Client: Which surface of the target does this nanobody cover?

Consultant: A patch of helices and loops on the ribosome assembly RNA-binding protein YhbY, where hydrophobic side chains lie among charged ones. All structures and binding effects here are computed, not measured.

Client: The target sequence is: MTSKERSYLRGLANDLEPIVHVGKGGIGENMVRQVDDALEARELIKGTVLQSSDVSAREVCDELCDAVGAEPVQVIGSRFVLYRKSKDHQRLFLDKVASATKPLKSPKAPRPRSKRPTTR

The starting binder, our first parent sequence, is: QVQLQESGGGLVQAGGSLRLSCTTSGFTFSPLELSWFRQAPGEEREFVGAIRWSSGNTYYADSVKGRFTISRDNAKNTFYLQMNSLKTEDTAVYYCAALALDSRENRLVEYWGQGTQVTVSS

The predicted pose of the binder on its target:
């Protein structure tokens, strides 16, 4: 995942409330299953590590990403943001901010760009 | 129920122009971003351009930059894709999409239109 894609996802995530709450029990099979299902349904989710937990948000984010094959988007304080493209029903389209260097078979191949254009 | 409806597609000669419209209805909240995508037969869906609802800032795929312009009319709940200097490679079904935050369910939802065909002949 590119830095532009990650930045775009962070902007979207600012408005999300946590739906995954990691407490004293840490990350078990039920938590992993809940995160897997949530990512498939939503693609972008936010979680928080409760005060009662012995692990950091960074540790939780990394472990969950490894367990479910997700991308870490952000870790700030007790909160973390995960992204995973849906297998069946893609909802977020990151090609909006894709690199201009992506190769294609057609003459539609993107060109490198240093900033996003605007129109008024 | 949220609905998006495209209109304005059709047959046009290369070098010509066409304006697509996307009329939105049923939103109980403002969208975050309004987008156009296109899909040619046998190809994956391709991003065309978007407008950020709050700022009005626009951005475009490199393949259409300088030729296509997105605008909106909030009073009519409509946004537009002005396509100029059309090429045969622009032939596709064009879809409008709206990305919104459903704050009640705390999730991002993307709504899609049914699509409108644009055919550019040489």
């Amino acid at each position: 995942m590119t830095s532009k894609e990650r930045s775009y996802l962070r902007g979207l995530a600012n408005d999300l409330e946590p739906i995954v709450h990691v407490g004293k029990g840490g990350i078990g099979e039920n938590m992993v299953r809940q995160v897997d299902d949530a990512l498939e349904a939503r693609e972008l989710i936010k979680g928080t590590v409760l005060q009662s937990s012995d692990v950091s948000a960074r540790e939780v984010c990394d472990e969950l990403c490894d367990a479910v094959g997700a991308e870490p988007v952000q870790v700030i304080g007790s909160r973390f943001v995960l992204y995973r493209k849906s297998k069946d029903h893609q909802r977020l389209f990151l090609d909006k901010v894709a690199s201009a260097t992506k190769p294609l078979k057609s003459p539609k191949a993107p060109r490198p760009r240093s900033k996003r254009p605007t129109t008024r | 129920q949220v609905q998006l409806q495209e209109s304005g597609g059709g047959l046009v000669q290369a070098g010509g122009s066409l304006r697509l419209s996307c009329t939105t209805s049923g939103f109980t909240f403002s969208p975050l971003e309004l987008s156009w995508f296109r899909q040619a037969p046998g190809e994956e869906r391709e991003f065309v351009g978007a407008i950020r609802w709050s700022s009005g800032n626009t951005y475009y795929a490199d393949s259409v930059k300088g030729r296509f312009t997105i605008s909106r009319d909030n009073a009519k709940n409509t946004f537009y894709l002005q396509m100029n200097s059309l090429k045969t490679e622009d032939t596709a079904v064009y879809y409008c999409a709206a990305l919104a935050l459903d704050s009640r369910e705390n999730r991002l939802v993307e709504y899609w239109g049914q699509g409108t065909q644009v055919t550019v002949s040489s």

Numbering is sequential along each chain, with no antibody scheme. If N106E went into the binder, would the complex be more or less stable?

Consultant: Much less stable, by prediction. Asn106 in CDR3 hydrogen-bonds to the target's Glu17 backbone and, through its own backbone, to Arg42. With glutamate, no reliable pose emerges, possibly because target Asp15 and Glu17 repel it.

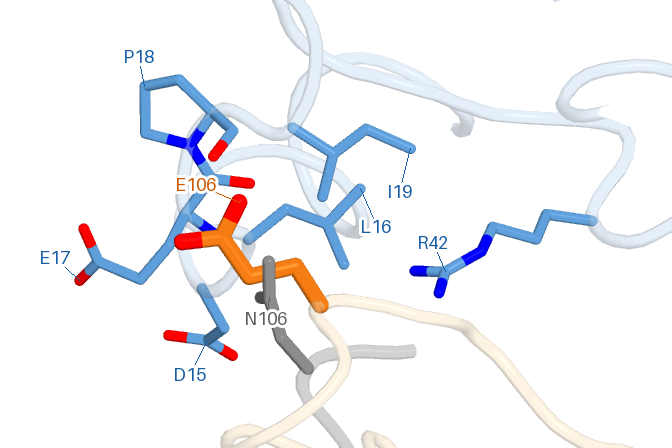
N106E on the parent's pose near target Glu17 and Arg42, with the old side chain gray, the new one orange and target residues blue. These views use one predicted model apiece and draw its polar contacts as dashes; the text follows the consensus of the predictions, so the two can differ.

Client: What do L32K and N106Q together mean for target engagement?

Consultant: Stronger predicted engagement, so both enter the parent sequence. In CDR1, Leu32 only grazes target Leu12 and Asp15, whereas lysine packs against the first and forms a salt bridge with the second. Binder Gln106 keeps the bond to the target's Glu17 backbone and extends its packing to Leu16 and Ile19. The pose shifts too, and neither swap can be credited alone.

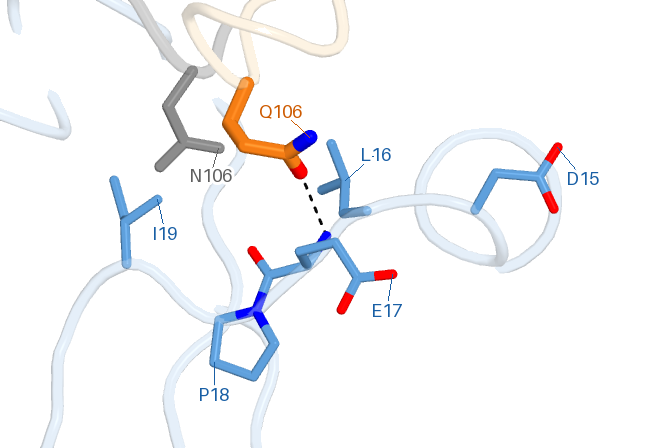
N106Q beside target Leu16, Glu17 and Ile19.

Client: Could E110M boost affinity?

Consultant: No, it is expected to reduce binding sharply. Glu110 in CDR3 only brushes target Arg91 and Phe93, yet methionine leaves the pose uncertain. Those contacts don't explain the loss.

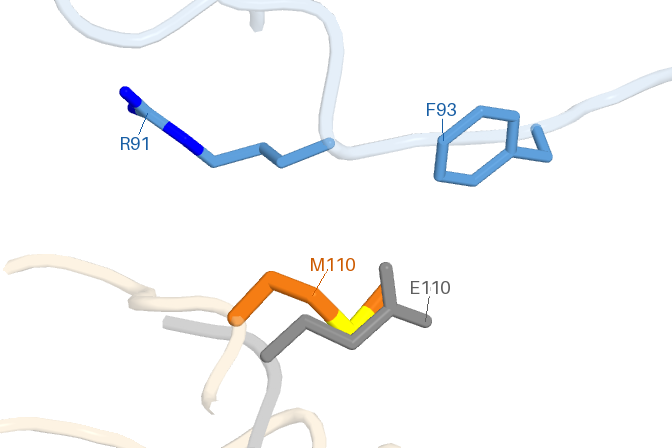
E110M beside target Arg91 and Phe93.

Client: Is binding impaired by L99W?

Consultant: Yes, severely in the model. Leu99 in CDR3 rests against target Leu12 and Leu92. Tryptophan yields no dependable pose, and is perhaps too bulky for that space.

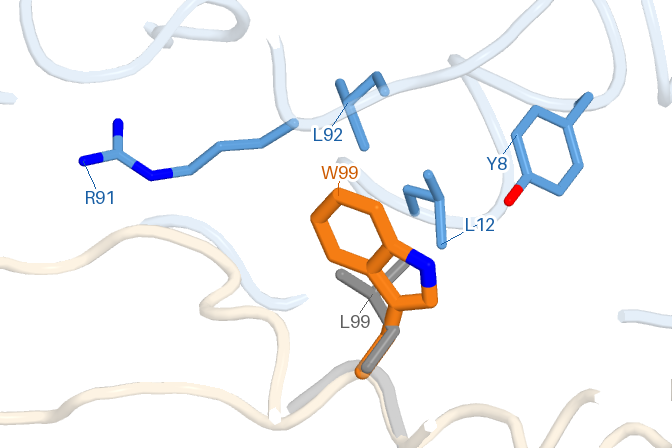
L99W on the parent's pose near target Leu12 and Leu92.

Client: What is the effect of S54Y on binding?

Consultant: Negative, and predicted to be strongly so. Ser54 in CDR2 has no consistent target contact, and the tyrosine variant cannot be placed with confidence. The contacts offer no explanation.

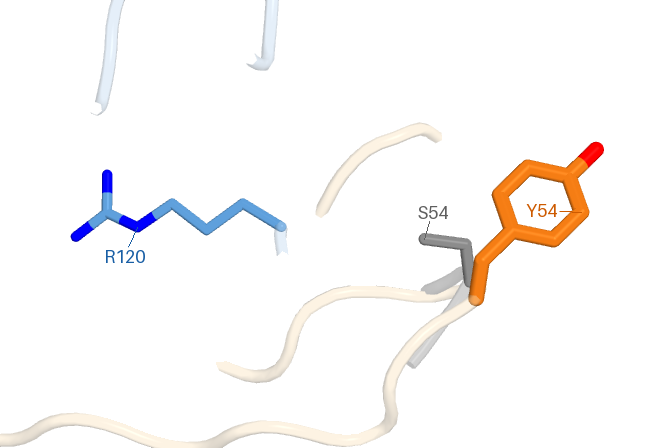
S54Y on the parent's pose, with target Arg120.

Client: Could E33L give a tighter hold?

Consultant: No, the computed hold is far looser. Glu33 in CDR1 lies against target Tyr8 and hydrogen-bonds to it. Leucine gives no convincing pose; it cannot make that bond, and its branched bulk may fit poorly.

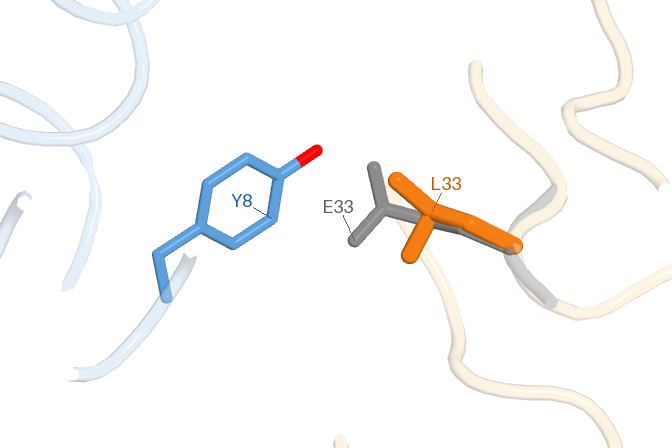
E33L on the parent's pose near target Tyr8.

Client: With R52L, would the complex be more or less stable?

Consultant: More stable in the prediction, and the swap is kept. Arg52 in CDR2 skims target Tyr8, Gly11 and Leu12, while leucine packs against all three. This nonpolar helix face plausibly prefers a nonpolar partner. As the pose adjusts, binder Tyr59 gains a hydrogen bond to target Ser7, though binder Glu105 loses a salt bridge to target Arg42.

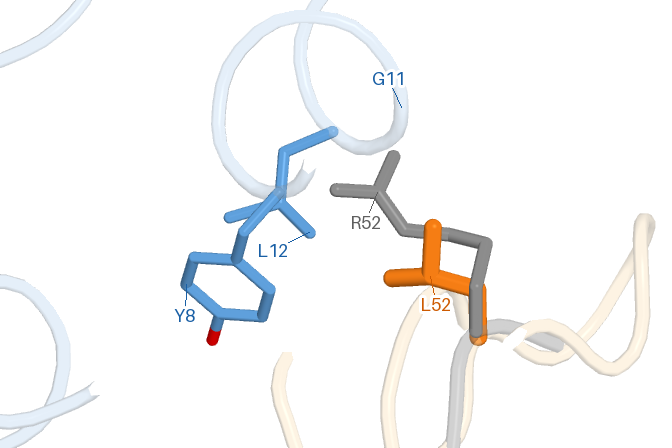
R52L in the new pose near target Tyr8, Gly11 and Leu12.

Client: Predict the consequence of R107H for engagement.

Consultant: Far weaker engagement is expected. Both residues at this CDR3 position lean on target Arg42, but with histidine the binder shifts. Its Glu33 and Leu52 lose their packing against target Leu12, and the bond to target Ser7 disappears, so the cost seems to arise elsewhere in the interface.

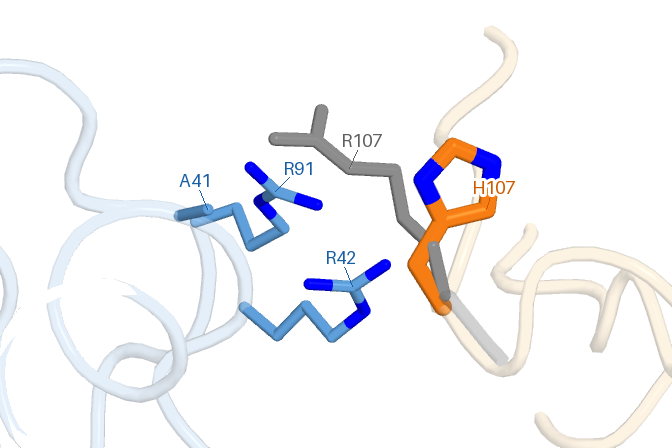
R107H beside target Ala41, Arg42 and Arg91.

Client: Could E110M boost binding now that the parent sequence has Leu52?

Consultant: No, predicted binding again drops steeply. Glutamate grazes target Gln90 and Phe93, and methionine grazes Arg91 and Phe93. The pose moves, gaining packing at target Leu92 but losing some at Leu12 and Leu16. Perhaps the negative charge helps near target Arg91.

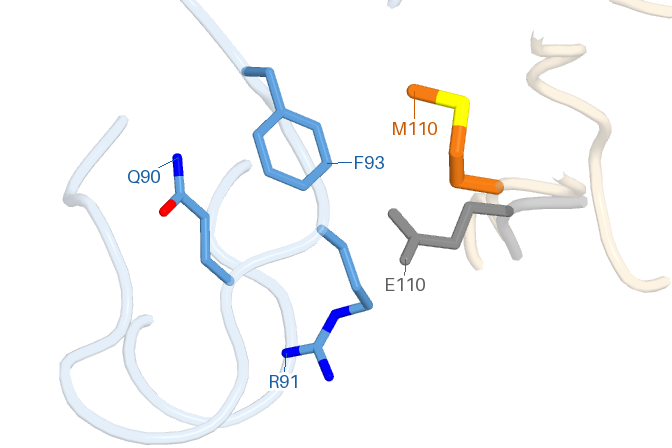
E110M beside target Gln90, Arg91 and Phe93.

Client: Is binding impaired by P31I with R107I?

Consultant: Yes, heavily, according to the prediction. Pro31 in CDR1 makes no lasting target contact, while binder Arg107 lies against target Arg42. The variant has no trustworthy pose, and this round cannot separate the two swaps.

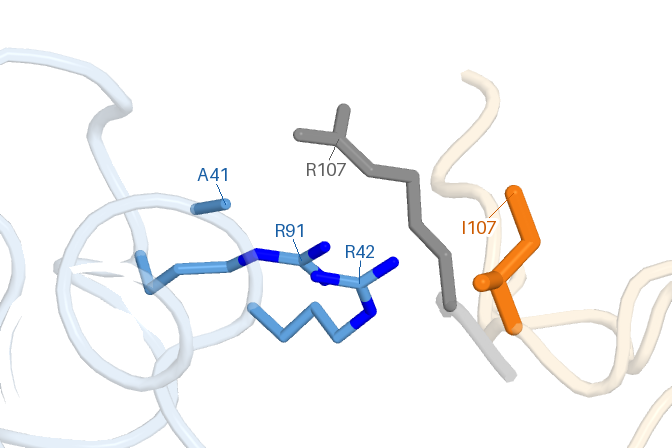
R107I on the parent's pose near target Arg42 and Arg91.

Client: How does L99I affect binding?

Consultant: Negatively, with a large computed loss. In this parent sequence, Leu99 packs against target Leu12 and Phe93. Isoleucine, in a shifted pose, hardly reaches target Tyr8, Leu92 and Lys96. Taken with the tryptophan result, this suggests that shape matters as well as hydrophobicity.

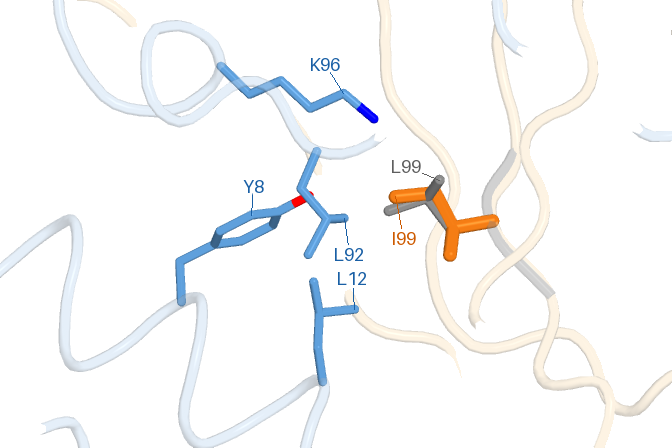
L99I in the new pose near target Tyr8, Leu12, Leu92 and Lys96.

Client: Could R107I plus E110M tighten the hold?

Consultant: No, the modelled hold is much looser. The swaps replace a residue packed against target Arg42 and one brushing target Gln90 and Phe93. There is no reliable pose from which to read new contacts.

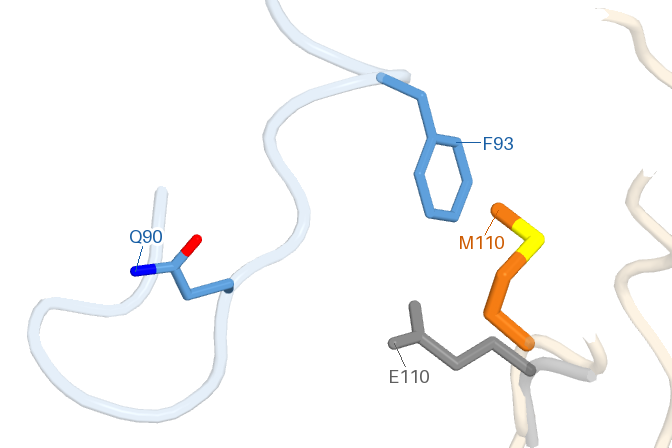
E110M on the parent's pose near target Gln90 and Phe93.

Client: Would R107I alone make the complex more or less stable?

Consultant: Far less stable, as predicted, again without a credible pose. This swap therefore suffices for a large loss. Since histidine also fares badly, arginine's long, flexible chain may be what suits target Arg42, despite their like charges.

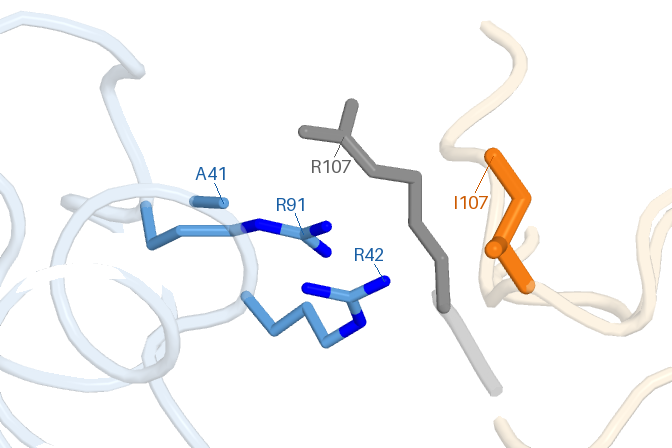
R107I on the parent's pose near target Ala41, Arg42 and Arg91.

Client: What would E105D do to engagement?

Consultant: Weaken it greatly, the model suggests. Glu105 in CDR3 hydrogen-bonds through its backbone to target Arg42, and aspartate leaves the pose unresolved. The charge is unchanged, so length may matter, though a backbone contact doesn't explain why.

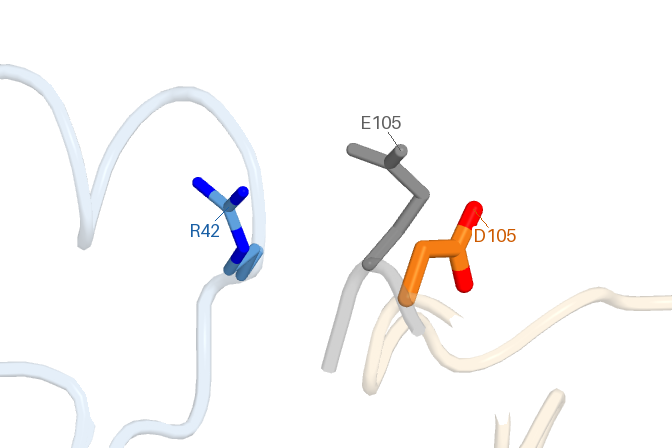
E105D on the parent's pose near target Arg42.

Client: Could E33A boost affinity?

Consultant: Yes, predicted binding improves, and the swap joins the parent sequence. Alanine gives up the hydrogen bond to target Tyr8 and the packing against Leu12, but still rests on Tyr8. The binder resettles, bringing its Ala50 against target Tyr8, and its Leu99 and Leu108 against target Leu92. The bond thus appears dispensable, and a small residue may permit a fit that leucine, tried on an earlier parent, does not.

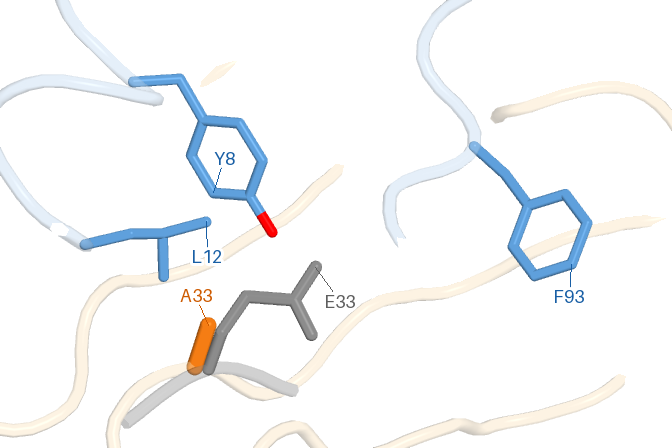
E33A with target Tyr8, Leu12 and Phe93.

Client: Is binding impaired by A50V with L52I?

Consultant: Yes, the predicted loss is large. Both CDR2 positions still touch target Tyr8, but the pose shifts and Ile52 lacks leucine's packing against target Gly11 and Leu12. Branching near the backbone may fit badly here, though neither swap is isolated.

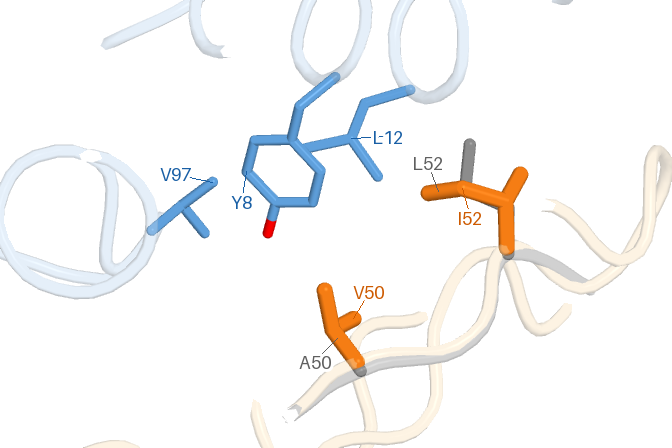
A50V and L52I in the new pose near target Tyr8, Leu12 and Val97.

Client: Which design comes out best overall?

Consultant: The one carrying L32K, E33A, R52L and N106Q, predicted to bind far better than the start, with a confidently modelled interface: QVQLQESGGGLVQAGGSLRLSCTTSGFTFSPKALSWFRQAPGEEREFVGAILWSSGNTYYADSVKGRFTISRDNAKNTFYLQMNSLKTEDTAVYYCAALALDSREQRLVEYWGQGTQVTVSS

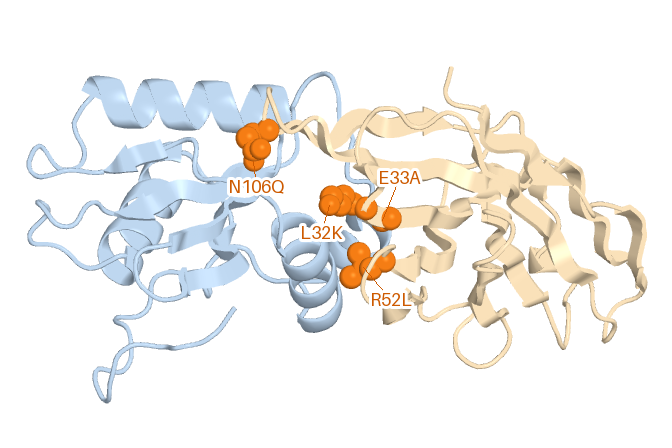
The whole final complex, with the target pale blue, the binder pale orange and the changed side chains as orange spheres.

Client: So what does this target want from a binder?

Consultant: The predictions favor closely fitted nonpolar side chains over target Tyr8, Gly11, Leu12 and Leu92: alanine at binder positions 33 and 50, and leucine at 52, 99 and 108. Around these, they favor Lys32 opposite target Asp15, neutral Gln106 at target Glu17, and Tyr59 bonding to target Ser7. The binder's framework Phe37 and Trp112 cover target Phe93, though, like Tyr59, they are never varied.

On the binder, the predictions also favor keeping Glu105, Arg107 and Glu110. They argue against glutamate at 106, leucine at 33, tyrosine at 54, tryptophan or isoleucine at 99, and Val50 paired with Ile52. Even conservative swaps can be costly, so judge each by its effect on the whole pose.